Side-chain edits in a minibinder against CheD

A phenylalanine on a loop is the most distinctive residue of this site on CheD, a probable bacterial chemoreceptor glutamine deamidase. The 76-residue starting binder meets its ring with side chains from four strands. Every structure and every effect on binding described here is computed rather than measured.

Target sequence: MSDLILGIGEYGVSKTPGSMVKTYALGSCVAVTMYEPNLKIAGMVHVALPESKLNTAKGEQCPGYFADLGVPLLFKEMVRLGCHARGRGLVVKMLGGAAVMAGNDTFNIGKRNILAVKKILWKLGMGPVAEDVGANYSRTVSLHVDTGLVNVSCPGRGQWQI

Starting binder, the first reference: RFDLEDEGQQEFLLDVDGRKFYAIIDSRAAFLFAVNKKGELKAIDVSKELSRVFDSREAAREWAEEEAERVKDLIN

Folding the sequences together gives this model.
Amino acid sequence: MSDLILGIGEYGVSKTPGSMVKTYALGSCVAVTMYEPNLKIAGMVHVALPESKLNTAKGEQCPGYFADLGVPLLFKEMVRLGCHARGRGLVVKMLGGAAVMAGNDTFNIGKRNILAVKKILWKLGMGPVAEDVGANYSRTVSLHVDTGLVNVSCPGRGQWQI
Amino acid sequence: RFDLEDEGQQEFLLDVDGRKFYAIIDSRAAFLFAVNKKGELKAIDVSKELSRVFDSREAAREWAEEEAERVKDLIN
């Protein structure tokens, strides 16, 4: 079993040669990828909600659900495995945050997730080098451990890389 | 056949007796939140499952509505 598959609120890191870290069909959720190219360490978190303060109990149970907890936890795991303590050399990308529900002009959790992820990355001294966020389509995301390439696919739209 | 692994995460904004809820369901878990007038979310403990196979998107929505109905009077 070589690939690491992440669901809502999960995060993880892989160094397994030839494998991928993957998450399926992001709607309003946001995936953050972190890649260390010299050590070939690939990590991802699948964030569903922007801030844990609105639900402290759930933040304690499932911290990866919240941008303000999940992104730092992913980064900490990357550092534990040998990445630079301040993130120097990490390649960071973010994907998702779509507006996929019709008639929801005032409730746009996707936009809130995008902004929250950017805010927490900034606090960690990082920013994404590439983004595929917003719009109105779902995204399945694969981060290749050997190369750091991020493949994005959407039914009916095909595939592309960032 | 509707398969959450193939169709991906499903999201619903629900109105149950004038109270709004937001549900997110994927093949591994289902989550429900109450939504206040400011758009703020409060998590409701509904389920920790589990792979789910629903017969349709409507079936997944119906499950979420039943969960919201169960708790609608317990939330602010």

Each candidate is made from the reference, meaning the best design so far, and compared with it. Edits always name binder residues.

1. Lys42Ala+Ala43His changes strand 4, where Lys42 has no lasting target contact and Ala43 rests against the target's Asn55. The candidate underperforms in silico, and no reliable binding arrangement emerges. Histidine may be too bulky for the space alanine occupies, though the two edits cannot be separated.

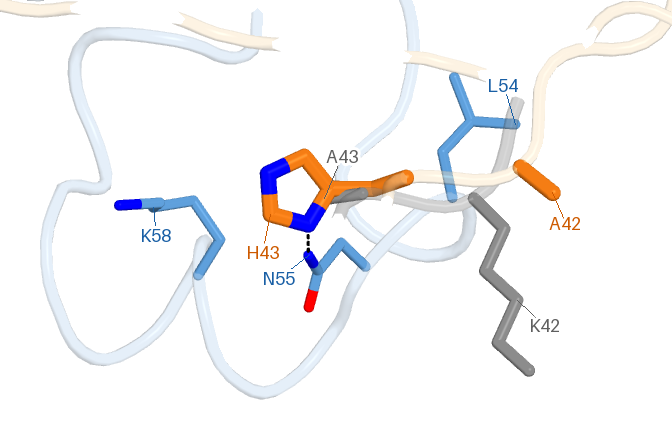
Lys42Ala+Ala43His near target Leu54, Asn55 and Lys58, with old side chains in gray, new ones in orange and target residues in blue. Dashes in these pictures mark polar contacts in a single prediction; the text follows the consensus of the predictions, so the two can differ.

2. Tyr22Leu replaces a strand 2 tyrosine that hydrogen-bonds to the target's Ser28 and lies against its Met101, Phe107 and Ile109. The modelled interaction is about unchanged, so the reference stays. Leucine keeps only Phe107 and Ile109, suggesting that nonpolar coverage of those two is enough here.

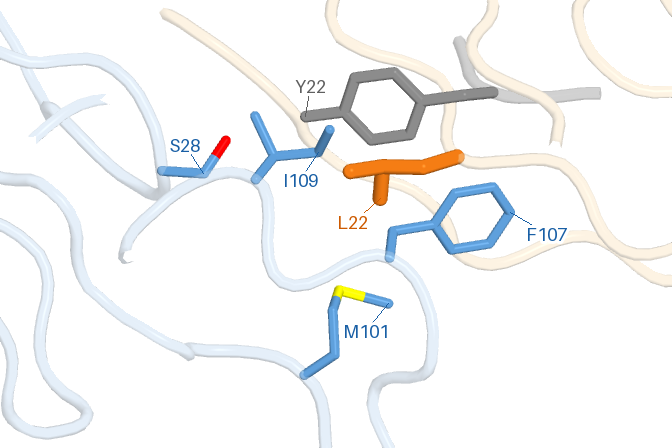
Tyr22Leu with target Ser28, Met101, Phe107 and Ile109.

3. Gln9Leu alters a loop residue touching the target's Ile8. This candidate performs much like the reference in silico and is not kept. Leucine still meets Ile8, a contact that apparently tolerates either a polar or a nonpolar tip.

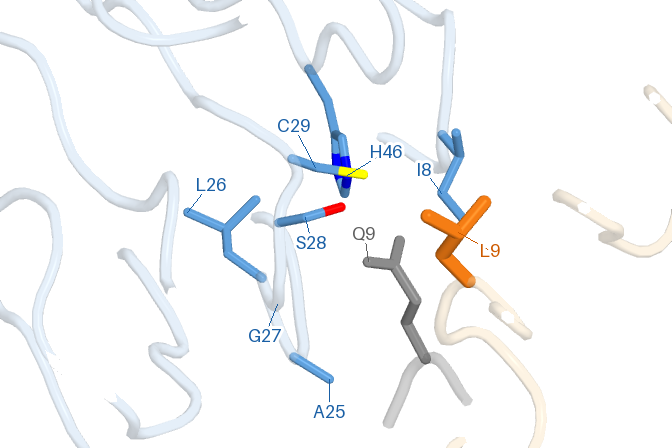
Gln9Leu with target Ile8, Ala25 and His46.

4. Leu13Glu puts an acid on strand 1, where leucine contacts the target's Met101 and Phe107. Predicted binding stays level, and the reference keeps leucine. Glutamate loses both contacts and sits near the like charge of target Asp105. New contacts elsewhere may compensate, including binder Lys20 against target Phe107 and a hydrogen bond from binder Gln9 to target His46.

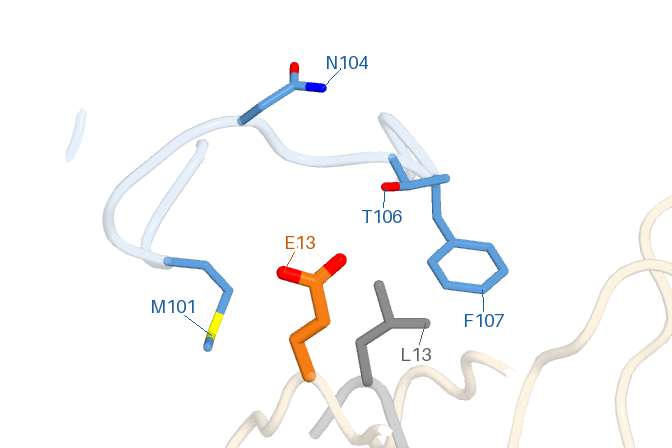
Leu13Glu with target Met101, Asn104 and Phe107.

5. Phe33Val+Leu41Lys changes a strand 3 ring touching the target's Leu49 and a strand 4 leucine touching its Phe107. The result is expected to be a far weaker binder, and it cannot be placed on the target with confidence. A plausible cause is the positive charge introduced beside target Phe107 and Arg112, but this pair alone cannot assign blame.

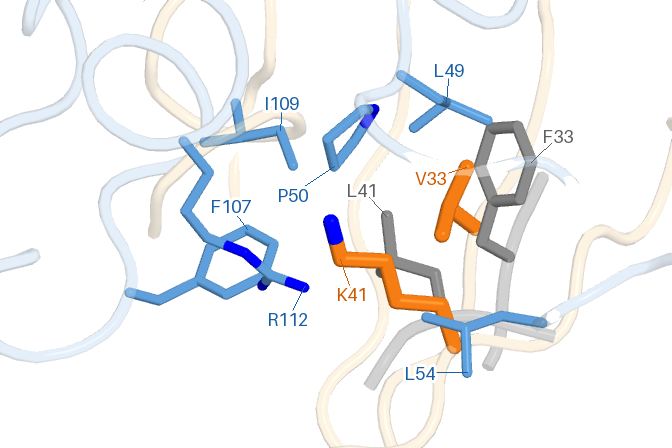
Phe33Val+Leu41Lys overlaid on the reference's pose, with target Leu49, Phe107 and Arg112.

6. Phe12Ile+Leu41Ser replaces that same leucine, along with a strand 1 residue that only grazes the target's Met101. The modelled interaction gets weaker, leaving the binder's placement uncertain. Both candidates lacking Leu41 fall behind, which suggests that target Phe107 needs a hydrophobic partner there, although each carries a second edit.

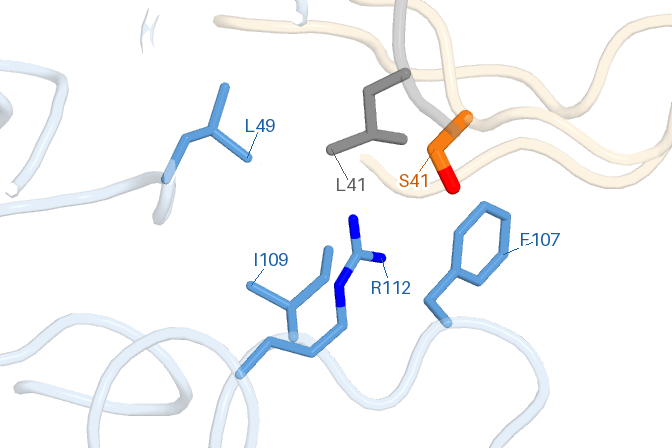
Leu41Ser with target Leu49, Phe107, Ile109 and Arg112.

7. Phe31Ile exchanges a strand 3 ring that lies against the target's helical residues Lys58 and Tyr65. It outperforms the reference in silico by a wide margin and takes its place. Isoleucine keeps Tyr65 and trades Lys58 for target Leu49. Farther away, binder Gln9 gains contact with target Ala25 and a hydrogen bond to His46, and binder Glu11 reaches target Gly27, while binder Gly39 loses its backbone hydrogen bond to target Arg112. The smaller, strand-favoring side chain probably lets the sheet settle better across the site.

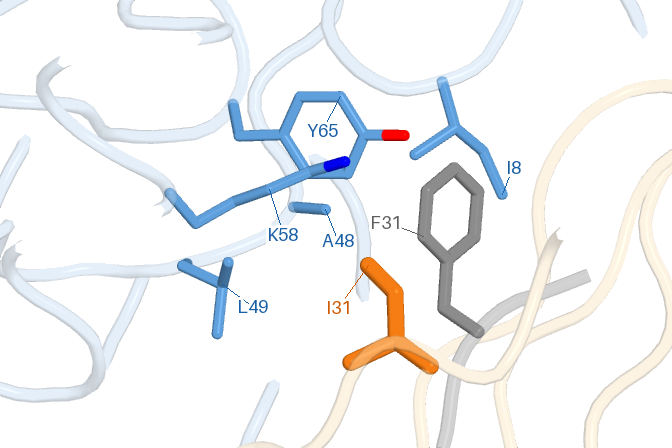
Phe31Ile with target Leu49, Lys58 and Tyr65.

8. Leu13Val+Tyr22Val shortens two residues that now both contact the target's Met101, Asp105 and Phe107, with the tyrosine also reaching its Ser28 and Ile109. A weaker binder is expected. Val13 retains only Met101, and Val22 only Phe107 and Ile109, while binder Asp45 loses its salt bridge to target Lys58. Each position tolerates a different single edit in the starting binder, so shrinking both may leave too little covering this target loop.

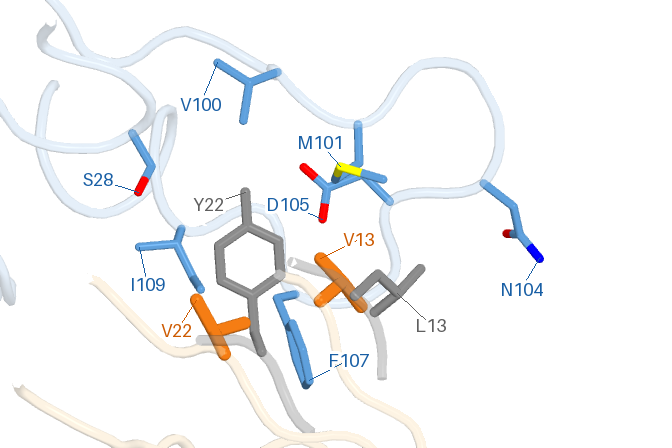
Leu13Val+Tyr22Val with target Met101, Asp105, Phe107 and Ile109.

9. Arg28Leu replaces a loop arginine that forms a salt bridge with the target's Glu10. In silico, the candidate underperforms. Leucine finds no stable partner, and binder Gln9 lets go of target Ala25 and His46. The charge pair likely helps hold this edge of the interface in position.

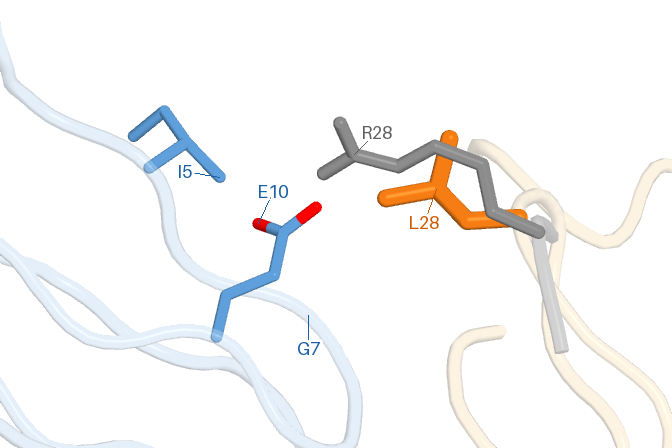
Arg28Leu with target Ile5, Gly7 and Glu10.

10. Phe33Val+Val35Glu edits strand 3, where Phe33 now contacts the target's Leu49, Phe107 and Ile109, and Val35 just brushes Phe107. The modelled interaction gets stronger, and both edits enter the reference. Val33 keeps only Phe107, and Glu35 remains marginal, so the contacts do not explain the gain or show which edit supplies it. Valine is evidently acceptable at position 33 in this background, which adds to the suspicion on Leu41Lys in candidate 5.

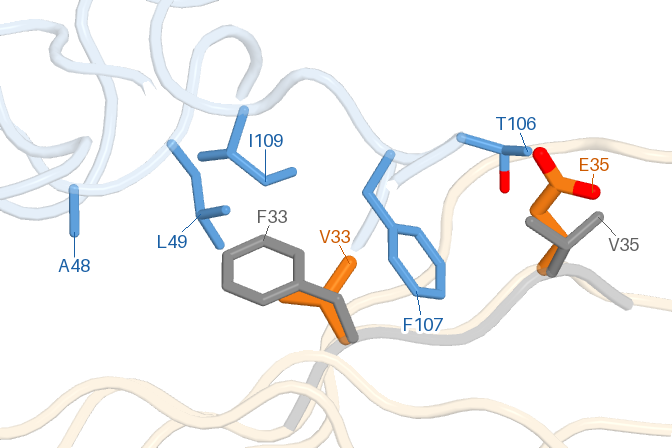
Phe33Val+Val35Glu with target Leu49, Thr106, Phe107 and Ile109.

11. Glu7Tyr changes a loop residue in only glancing contact with the target's Tyr24 and Ala25. The candidate underperforms badly in silico and yields no dependable complex. The ring may not fit, or the negative charge may matter, but the faint original contacts settle neither possibility.

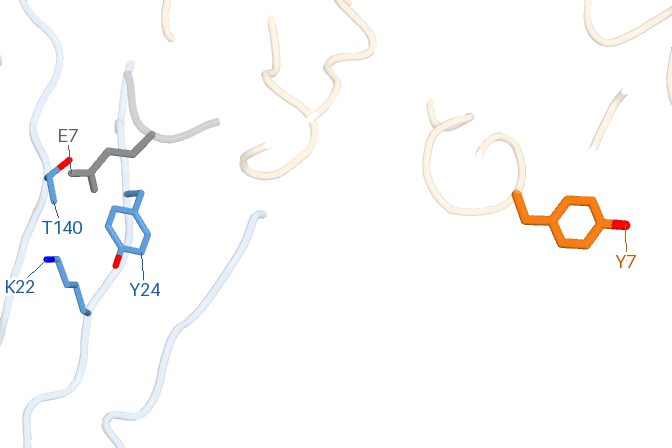
Glu7Tyr overlaid on the reference's pose, with target Lys22, Tyr24 and Thr140.

12. Glu35Lys reverses the charge of a residue at the fringe of the target's Phe107. This candidate is expected to be a stronger binder and becomes the reference. Lysine only skims target Thr106 and Phe107, forming no salt bridge. A positive charge might better suit a target loop that carries Asp105, though no direct contact confirms that.

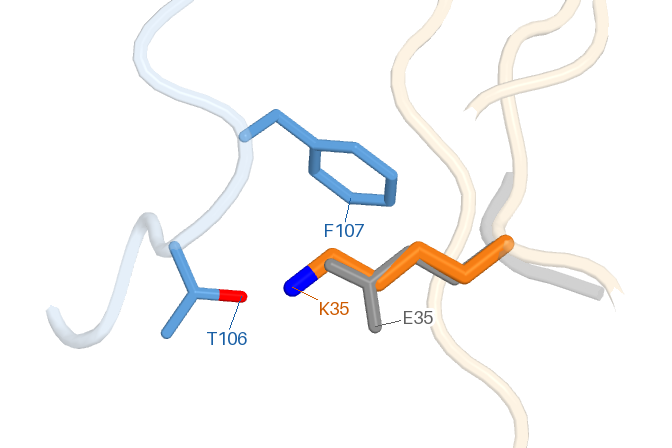
Glu35Lys with target Thr106 and Phe107.

13. Phe12Met+Lys20Val changes the ring that grazes target Met101 and a strand 2 lysine lying against target Phe107. The modelled interaction holds steady, and neither edit is kept. Methionine is just as peripheral as the ring, and valine preserves the Phe107 contact. An added hydrogen bond from binder Glu11 to the backbone of target Gly27 brings no evident benefit.

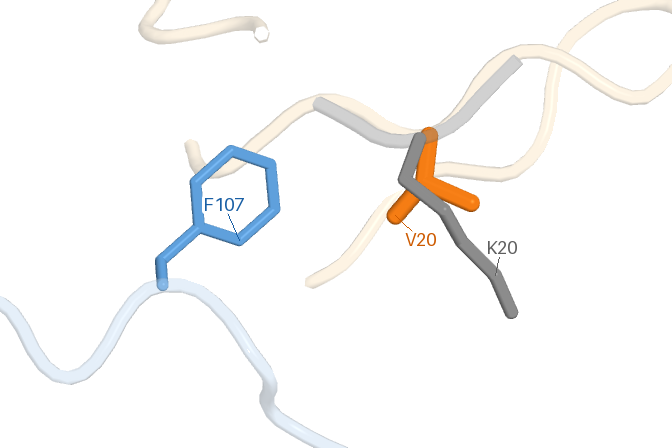
Lys20Val, one edit of the pair, with target Phe107.

14. Lys20Val alone replaces the same lysine beside target Phe107. Again the candidate roughly ties in silico, leaving the reference as it is. Valine maintains the contact, so lysine probably contributes through its hydrocarbon stem more than its charge. Comparison with candidate 13 also suggests that Phe12Met is close to neutral.

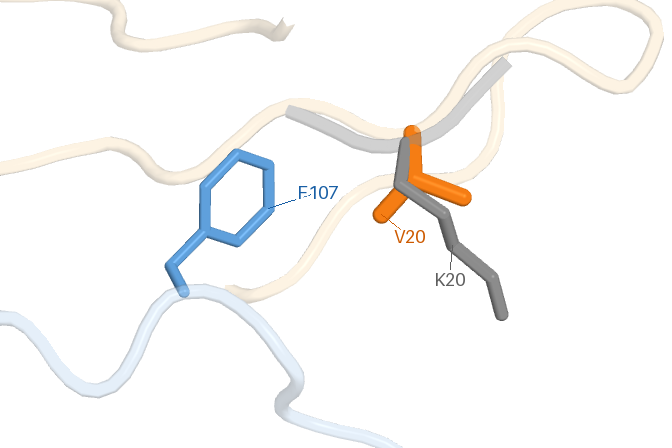
Lys20Val with target Phe107.

15. Asp45Ala trims a strand 4 aspartate that sits against the target's Lys58 and forms a salt bridge with it. Predicted binding weakens. Alanine makes no persistent contact, and although binder Val46 now touches Lys58, that nonpolar contact seems a poor substitute for the charge pair.

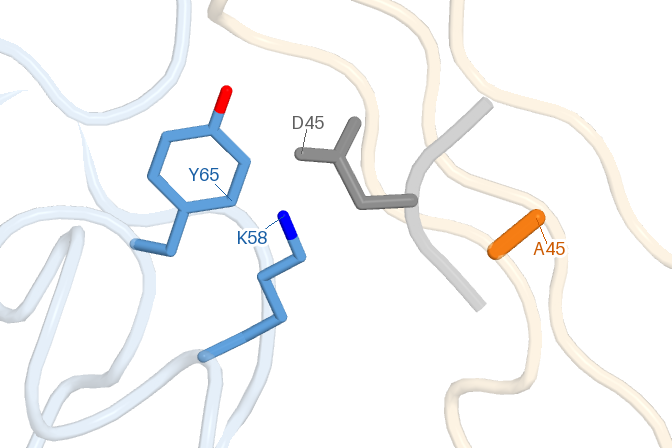
Asp45Ala with target Lys58 and Tyr65.

16. Asp26Ile+Ala43Leu changes two residues involved in backbone hydrogen bonds. On strand 2, Asp26 touches target Ile8 and bonds to its backbone. Ala43 nestles against target Leu54, and its own backbone bonds to that residue's backbone and to target Asn55. The modelled interaction gets much weaker, with no trustworthy placement. Isoleucine cannot supply aspartate's side-chain hydrogen bond, and leucine may push the backbones apart, as histidine might in candidate 1. Either edit or both could be responsible.

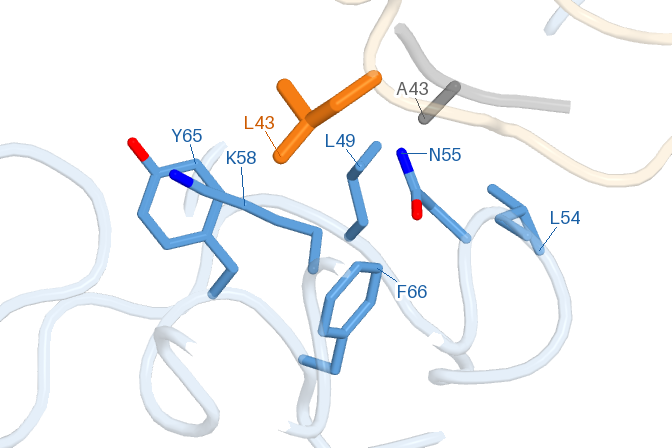
Ala43Leu overlaid on the reference's pose, with target Leu54, Asn55, Lys58 and Tyr65.

17. Asp45Glu adds one methylene to the acid paired with target Lys58. The candidate is expected to be a weaker binder. Glutamate keeps the salt bridge and even adds a hydrogen bond to target Tyr65, but binder Ala43 loses its packing against target Leu54. Taken with Asp45Ala, this suggests that both charge and length matter, with the longer acid perhaps shifting strand 4.

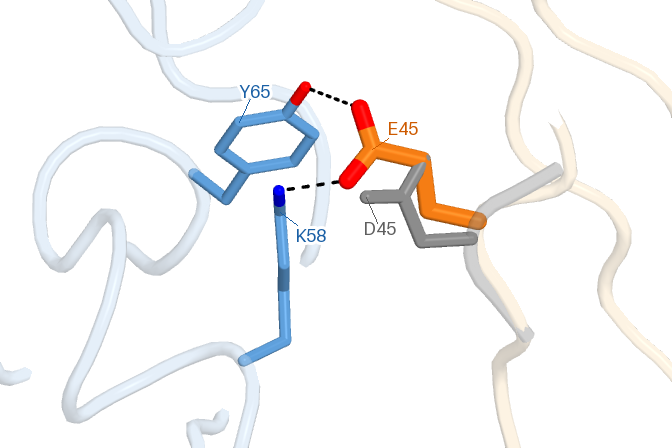
Asp45Glu with target Lys58 and Tyr65.

The best design overall is candidate 12, which carries Phe31Ile+Phe33Val+Val35Lys relative to the start. It is expected to be a far stronger binder than the starting design, and its interface is predicted with confidence.

Final binder: RFDLEDEGQQEFLLDVDGRKFYAIIDSRAAILVAKNKKGELKAIDVSKELSRVFDSREAAREWAEEEAERVKDLIN

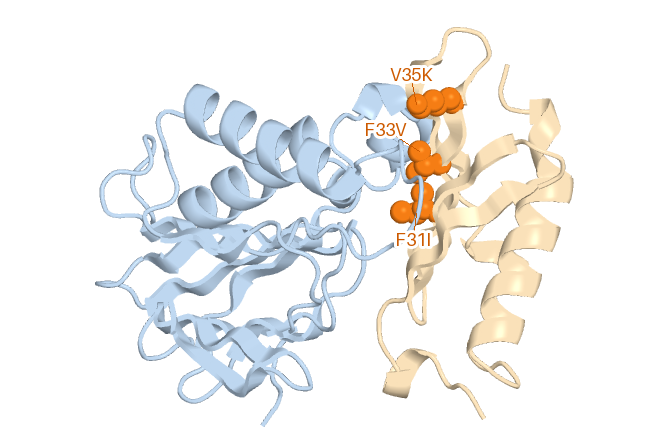
The whole final complex, with the target in pale blue, the binder in pale orange and the side chains changed by Phe31Ile+Phe33Val+Val35Lys as orange spheres.

The predictions favor a binder that surrounds the target's Phe107 with nonpolar surface, supplied here by binder Leu13, Tyr22, Val33, Leu41 and the stem of Lys20. Position 41 appears to need a hydrophobic side chain, while positions 13, 20 and 22 each tolerate some change. Against target Tyr65, binder position 31 does much better with isoleucine than phenylalanine, and at the rim, position 35 prefers lysine to glutamate.

Around that patch, the predictions favor two salt bridges, from binder Arg28 to target Glu10 and from the short binder Asp45 to target Lys58. Binder Gln9, Glu11 and Asp26 provide hydrogen bonds to target His46, Ser28 and the Ile8 backbone, respectively, though their separate worth is not established. A small residue at binder position 43 seems to allow backbone pairing with target Leu54. On the binder, the changes to avoid are removing either salt bridge, lengthening Asp45, shrinking positions 13 and 22 together and placing tyrosine at 7, and probably also adding polarity at 41 or bulk at 43.